Q: The target is a NIPSNAP domain-containing protein from Alphaproteobacteria: MIVEMRIYTLSFGSMVRYFELYRNLGQAIQWRTLGSPLGYYATEVGDLNQIVHLWRYASFADRAARRSALWQDAGWLAFAEAISPIIMAQESRLMIDAPLTSPEAHE

The starting binder is a nanobody: QVQLQESGGGLVQPGGSLRLSCAASGTIIKDSVMGWYRQAPGKERELVASILRSGTPLYAESVEGRFTISRDNVKNTLYLQMNSLKPEDTAMYYCRDLTSLSWGQGTQVTVSS

The two are predicted to dock like this:
């Protein structure tokens, strides 16, 4: 089980346009291909114009297979082209579950 | 205000060909990502083909090898050449500017034996 945190840094003032394009072109494709995200967020305070989204995969092999399928999808490629002018940077962190025991299943 | 007007739909026999056109105004199609979508009765709209700003075409697996997307940047017109048509290609076909998210009104394609 692994978690990927992705951070997009958008050009100034592009937040509303990003989500307009995402909702219309990319969201359905990404969610059916990768599964529903653990979370999908826009920065309110701090580094402005950032999108933060988290994805869960069963393994590194599962992630590789699902992301390969995503980047072979013609609709996803078209979405990526549509947003490319407003993407300034992308970051990714691949993480594993911390070695913790839940005191109660709140989450 | 982006306006997209499709034409070229009609009734055709299986194995036949049609060429769809989409005349655009209020946008410059060479500066946009353009696409063709279709919607069969009772189904969701699906992307059939798109053309990137570079002119690179992309196709859904179900139409690859049979359909060709192209554009005429002088006439500001998008095209879809549909060959080897099958009954499952029967749908309302829509032109879309994926940059502005604007839709055309659609043109009906019916493939019947």
């Amino acid at each position: 089980m692994i978690v990927e945190m992705r951070i997009y840094t958008l050009s100034f003032g592009s937040m509303v346009r990003y989500f307009e394009l995402y909702r219309n072109l990319g969201q359905a494709i990404q969610w059916r291909t990768l599964g529903s995200p653990l979370g999908y967020y826009a920065t309110e305070v701090g580094d402005l114009n950032q999108i933060v989204h988290l994805w869960r995969y069963a393994s590194f092999a599962d992630r590789a297979a699902r992301r390969s399928a995503l980047w072979q999808d013609a609709g996803w490629l078209a979405f990526a082209e549509a947003i490319s002018p407003i993407i300034m940077a992308q970051e990714s962190r691949l993480m594993i579950d911390a070695p913790l025991t839940s005191p109660e299943a709140h989450e | 205000q982006v306006q997209l007007q499709e034409s070229g739909g009609g009734l055709v026999q299986p194995g036949g060909s049609l060429r769809l056109s989409c005349a655009a105004s209020g946008t410059i199609i060479k500066d946009s990502v353009m696409g063709w979508y279709r919607q069969a009765p009772g189904k969701e709209r699906e992307l059939v083909a798109s053309i990137l700003r570079s002119g690179t075409p992309l196709y859904a697996e179900s139409v690859e090898g049979r359909f060709t997307i192209s554009r005429d940047n002088v006439k500001n017109t998008l095209y879809l050449q549909m060959n080897s048509l099958k009954p499952e290609d029967t749908a309302m076909y829509y032109c879309r500017d994926l940059t502005s998210l604007s839709w055309g009104q659609g043109t009906q394609v019916t493939v019947s034996s």

How does it sit on the target?

A: Every structure and binding effect here is computed, not measured. Numbering runs sequentially along each chain, without an antibody scheme.

The nanobody lies across two helical stretches. On one, CDR3 places L101 against target E20, L21, N24 and L25, and L98 against target L25. Its R96 hydrogen-bonds to target N24, and its T99 backbone to target R17.

On the other, CDR2's R53 forms a salt bridge with target E81, hydrogen-bonds to that residue's backbone and touches target P85. Nanobody L52 also meets target E81, while L58 rests on target L77. CDR1's V33 touches target A78 and E81, and framework L47 meets target A74.

Q: What do the nanobody mutations Y59→H and L98→P do?

A: They bring a large predicted loss, with no reliable bound structure. CDR2's Y59 only grazes target A74, whereas L98 makes a nonpolar contact with target L25. Proline may shrink that contact and distort CDR3, though its effect is not isolated.

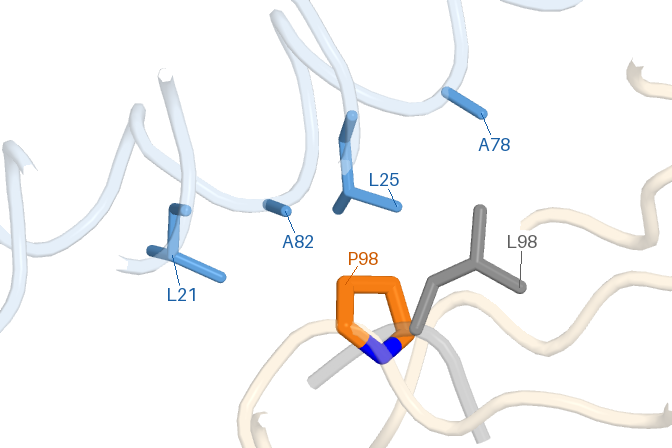
L98→P near target L21, L25, A78 and A82, with the old side chain gray, the new one orange and target residues blue. Dashes in these pictures mark polar contacts in a single prediction; only those that persist from model to model count as bonds in the text.

Q: What about V33→I, R53→K and L101→R?

A: The modelled interaction gets much weaker, and the nanobody's placement becomes uncertain. Lysine keeps the charge facing target E81 but may miss arginine's hydrogen bonds, while R101 would bring charge beside target L21 and L25.

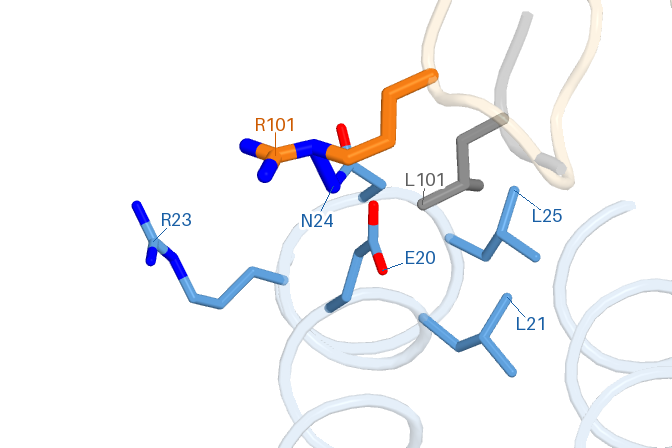
L101→R with target E20, L21, R23, N24 and L25.

Q: And V33→Y, L52→Y and L98→M?

A: This mutant shows a large predicted loss and no dependable pose. Nanobody V33 and L52 both touch target E81, so two aromatic rings there could crowd the helix.

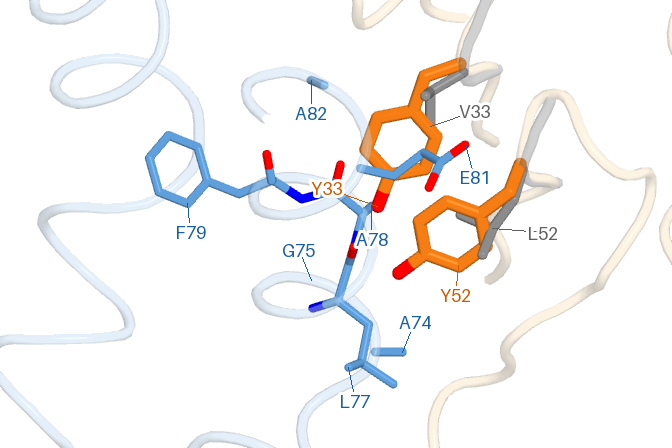
L52→Y and V33→Y overlaid on the baseline pose, near target L77, A78 and E81.

Q: How do R53→N, R96→Q and T99→Y fare?

A: The predicted loss is large, leaving the new contacts unknown. Shorter, neutral amides replace the arginines that reach target E81 and N24, possibly loosening polar links to both helices.

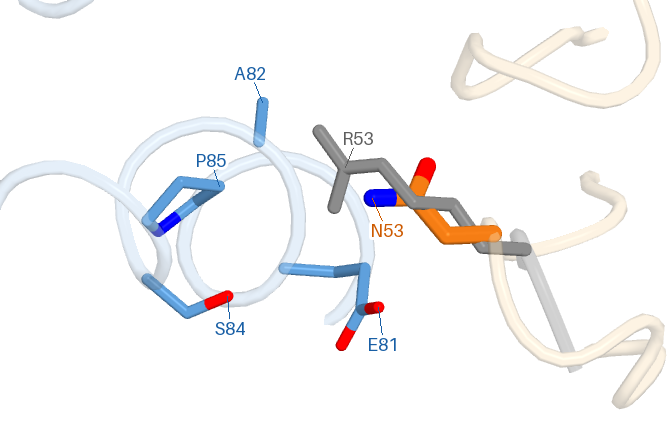
R53→N beside target E81, A82, S84 and P85.

Q: What follows from L52→M, R53→L and L101→I?

A: A far weaker modelled interaction, without a settled pose. Leucine cannot reproduce R53's salt bridge to target E81, although the two nonpolar swaps may also contribute.

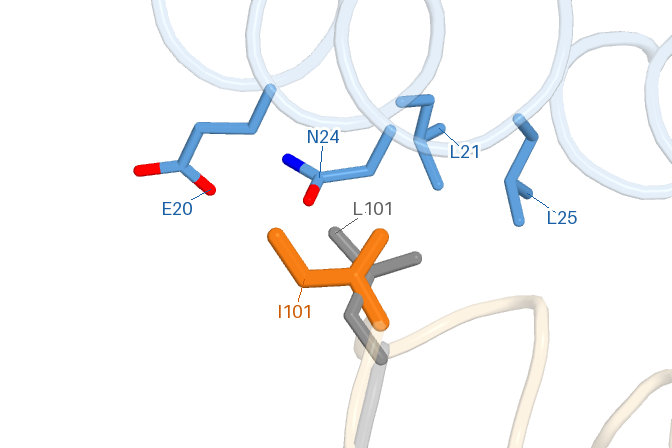
L101→I with target E20, L21, N24 and L25.

Q: Suppose the mutations are V33→L, Y59→N and L101→G?

A: They give a large predicted loss, and no trustworthy complex emerges. Glycine removes the side chain lying against target L21 and L25, a plausible cause that this mutant cannot separate from the others.

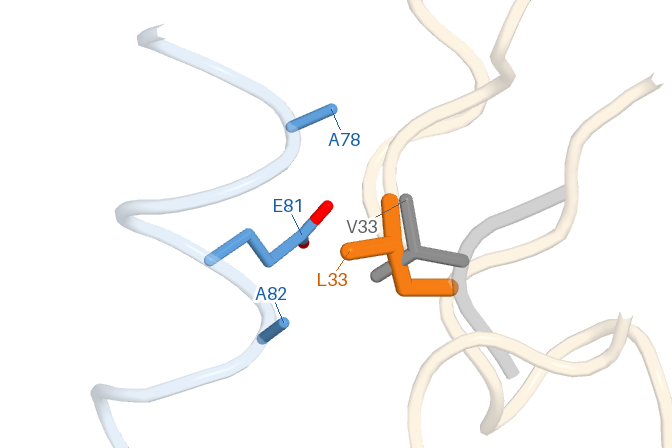
V33→L near target A78, E81 and A82.

Q: What does L101→K do alone?

A: It greatly weakens the modelled interaction and leaves the pose unresolved. Lysine could in principle pair with target E20, but leucine's nonpolar fit against target L21 and L25 appears to matter more.

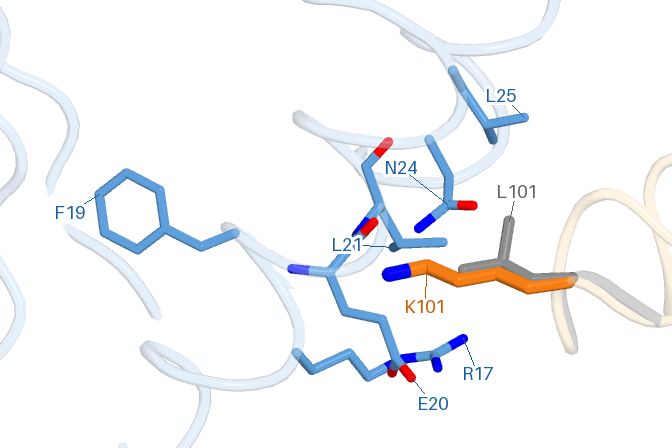
L101→K overlaid on the baseline pose, near target E20, L21, N24 and L25.

Q: And Y59→I with L101→M?

A: Here too the predicted loss is large, with no clear placement. Methionine is nonpolar, so the patch around target L21 may prefer leucine's particular shape, but Y59→I could also be responsible.

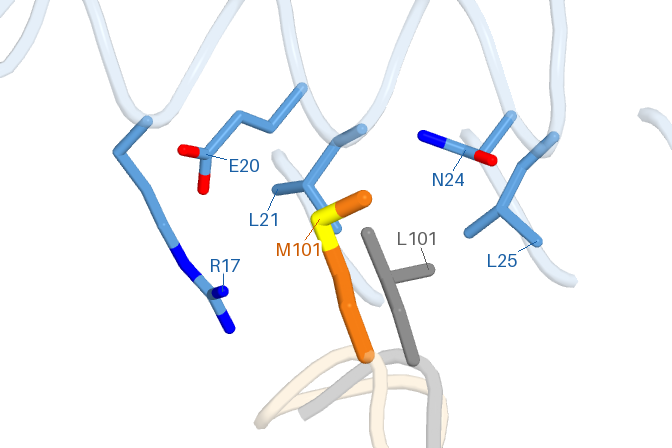
L101→M among target R17, E20, L21, N24 and L25.

Q: What happens with L58→M, Y59→L and R96→N?

A: The modelled interaction weakens sharply, and new contacts cannot be assigned. Asparagine may be too short to reach target N24 as R96 does, and methionine may fit target L77 differently.

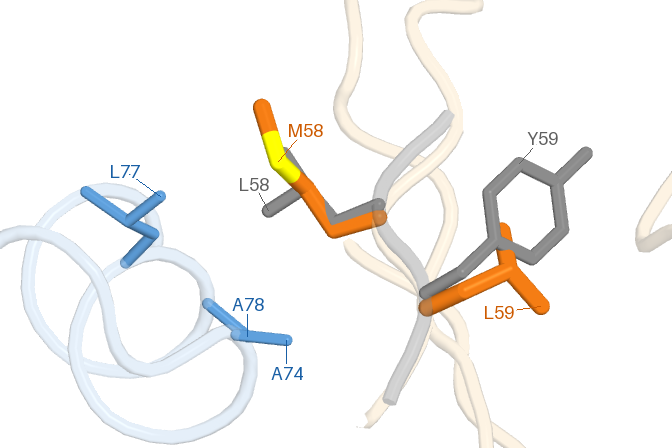
L58→M and Y59→L near target A74, L77 and A78.

Q: How about R53→N by itself?

A: That mutation suffices for a large predicted loss, with no reliable pose. Asparagine lacks arginine's reach and charge, suggesting that the pairing with target E81 anchors the nanobody.

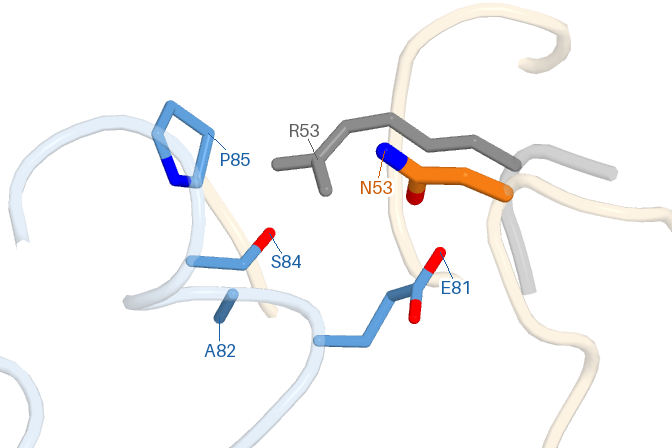
R53→N with target E81, A82, S84 and P85.

Q: What comes of L58→F and T99→D?

A: A much weaker modelled interaction, of uncertain geometry. Aspartate might seem suited to target R17, but T99 bonds to it through the backbone, so a salt bridge need not follow. Phenylalanine may also crowd target L77.

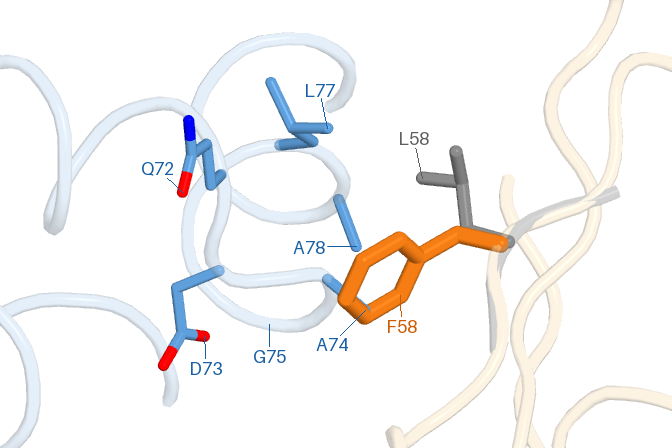
L58→F overlaid on the baseline pose, near target A74, L77 and A78.

Q: And L58→F paired with L101→R?

A: The pair produces a large predicted loss and no credible pose. As with lysine, charge at nanobody position 101 probably suits target L21 and L25 poorly, though phenylalanine's share is unknown.

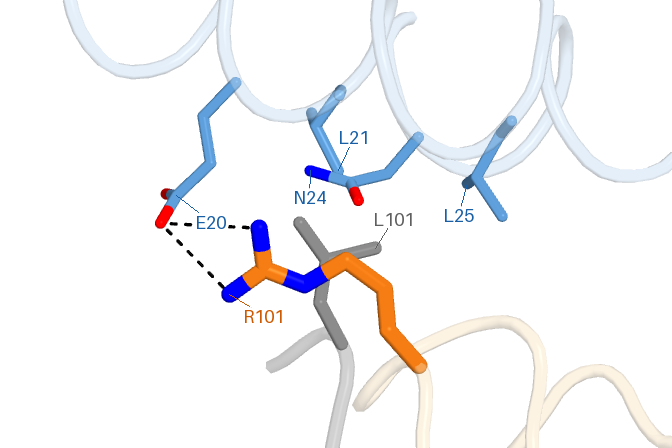
L101→R beside target E20, L21, N24 and L25.

Q: What about R53→W, Y59→I and R96→Y?

A: The modelled interaction becomes far weaker, with no definite placement. Bulky aromatics seem poor substitutes for the arginines bonding to target E81 and N24. The starting design remains the baseline.

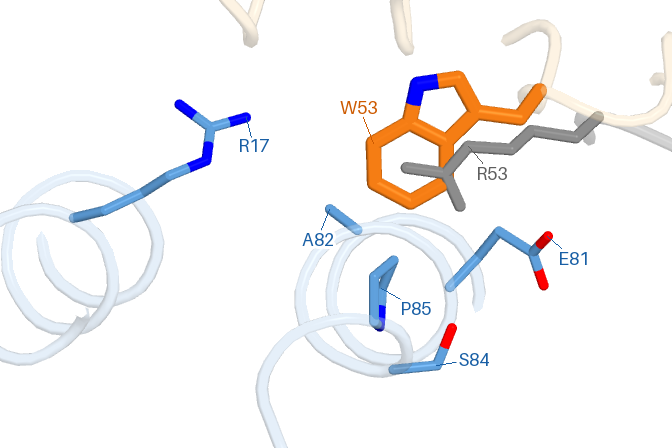
R53→W near target R17, E81, A82 and P85.

Q: What does T99→I do?

A: It gives a predicted gain and becomes the baseline. The backbone hydrogen bond to target R17 survives, and isoleucine adds contact with target A82. A larger nonpolar side chain covering that alanine's methyl group likely explains the gain.

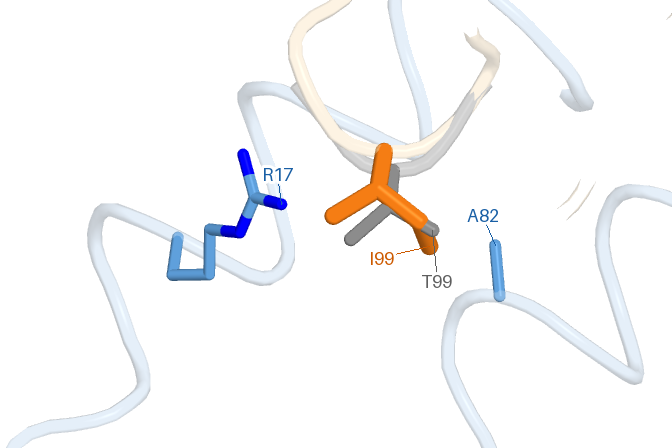
T99→I with target R17 and A82.

Q: How does L101→G fare on that baseline?

A: The predicted loss is large, and the pose is no longer dependable. With glycine now the only change, the likely cause is lost packing against target E20, L21, N24 and L25, perhaps alongside a floppier loop.

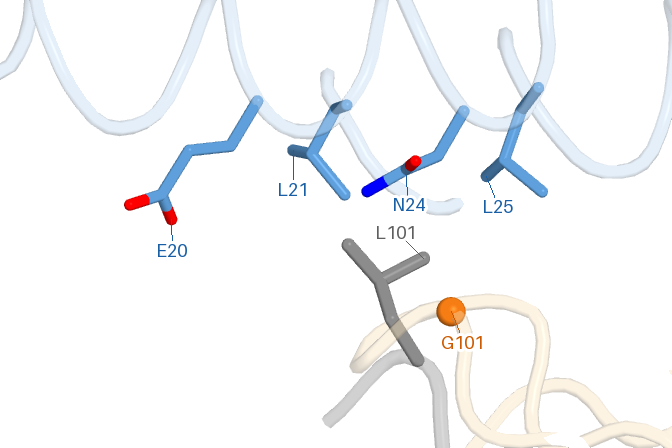
L101→G near target E20, L21, N24 and L25.

Q: And I28→T with L98→F?

A: The modelled interaction gets weaker, so neither is kept. Nanobody position 28 has no lasting target contact before or after. F98 retains target L25 and adds target A78, which nanobody L52 now touches too, while R96 gains a hydrogen bond to the backbone of target N24. These added contacts do not explain the loss.

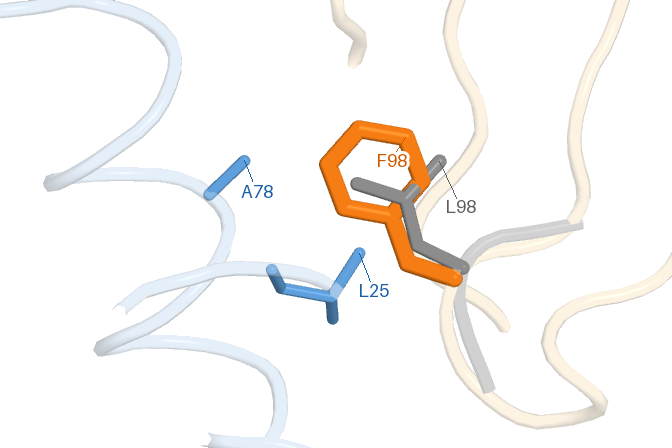
L98→F with target L25 and A78.

Q: What happens with V33→T and L58→K?

A: A large predicted loss results. In the baseline, V33 rests against target E81; threonine hydrogen-bonds to it and touches target A78, while R53 loses its salt bridge. K58 meets target A74 and L77, as the baseline's leucine does. Competition for target E81, or charge on a nonpolar patch, could be the cause.

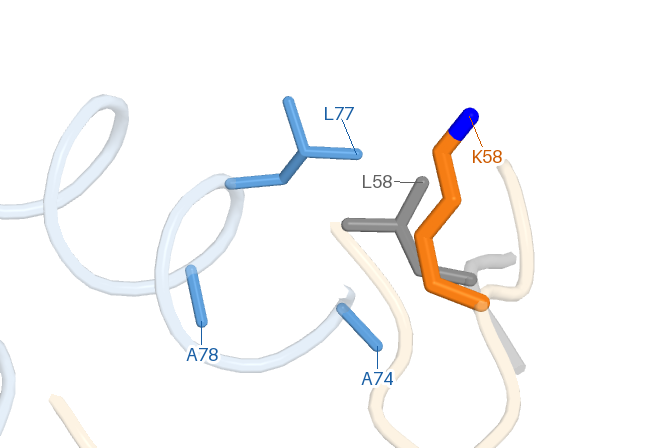
L58→K beside target A74, L77 and A78.

Q: What about S32→N, Y59→S and L98→M?

A: The modelled interaction gets stronger, and all three join the baseline. M98 keeps target L25 and reaches target A78, and nanobody S50 gains a hydrogen bond to the backbone of target A74. Nanobody position 32 still makes no steady contact, and 59 still only brushes target A74. Flexible methionine may fit between the helices more easily than phenylalanine, but no mutation can be credited alone.

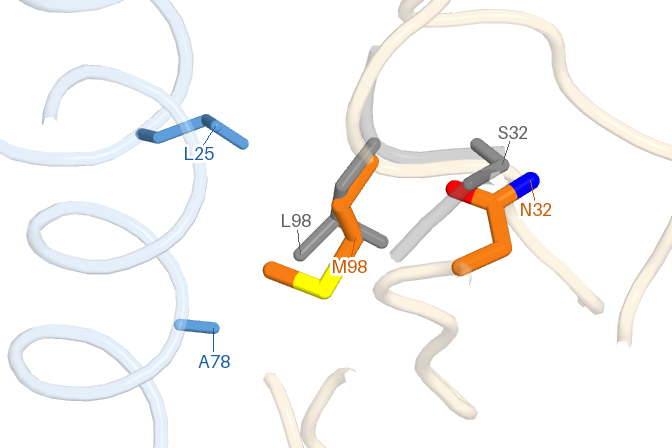
L98→M and S32→N, with target L25 and A78.

Q: And I28→T with I29→V?

A: They yield a predicted gain and are carried forward. Neither CDR1 position holds a steady target contact before or after, so contacts do not explain it. An effect on loop shape is possible.

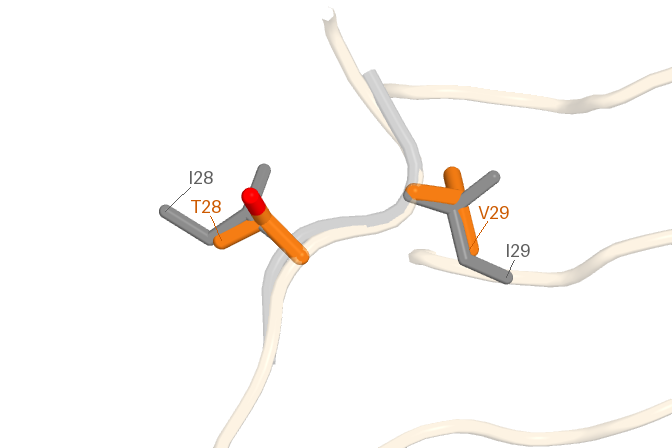
I28→T and I29→V, with no target residue close enough to draw.

Q: Which design comes out best overall?

A: The one carrying I28→T, I29→V, S32→N, Y59→S, L98→M and T99→I: QVQLQESGGGLVQPGGSLRLSCAASGTTVKDNVMGWYRQAPGKERELVASILRSGTPLSAESVEGRFTISRDNVKNTLYLQMNSLKPEDTAMYYCRDMISLSWGQGTQVTVSS

Its interface is confidently modelled, and its predicted gain over the start is large.

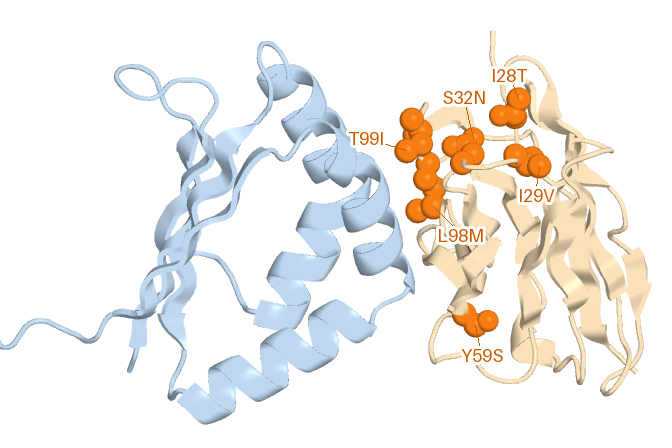
The final complex, with the target pale blue, the nanobody pale orange and mutated side chains as orange spheres.

Q: What does this target want from a binder?

A: The predictions favor arginine at nanobody position 53, paired with target E81, and leucine at 101, against target E20, L21, N24 and L25. Single mutations support both, as well as isoleucine at 99, which touches target A82 while its backbone bonds to target R17.

With less direct evidence, they favor flexible, nonpolar M98 spanning target L25 and A78, and long, polar R96 reaching target N24. The nanobody's aliphatic V33, L47, L52 and L58 cover the helix face bearing target A74, L77 and A78, where its small S50 adds a hydrogen bond.

They argue against a short neutral replacement for R53, and against lysine or glycine at 101. Combined mutants also suggest caution with aromatics at nanobody positions 33, 52, 58 and 98, proline at 98, and charge at 58. Extra contacts alone do not guarantee a predicted gain.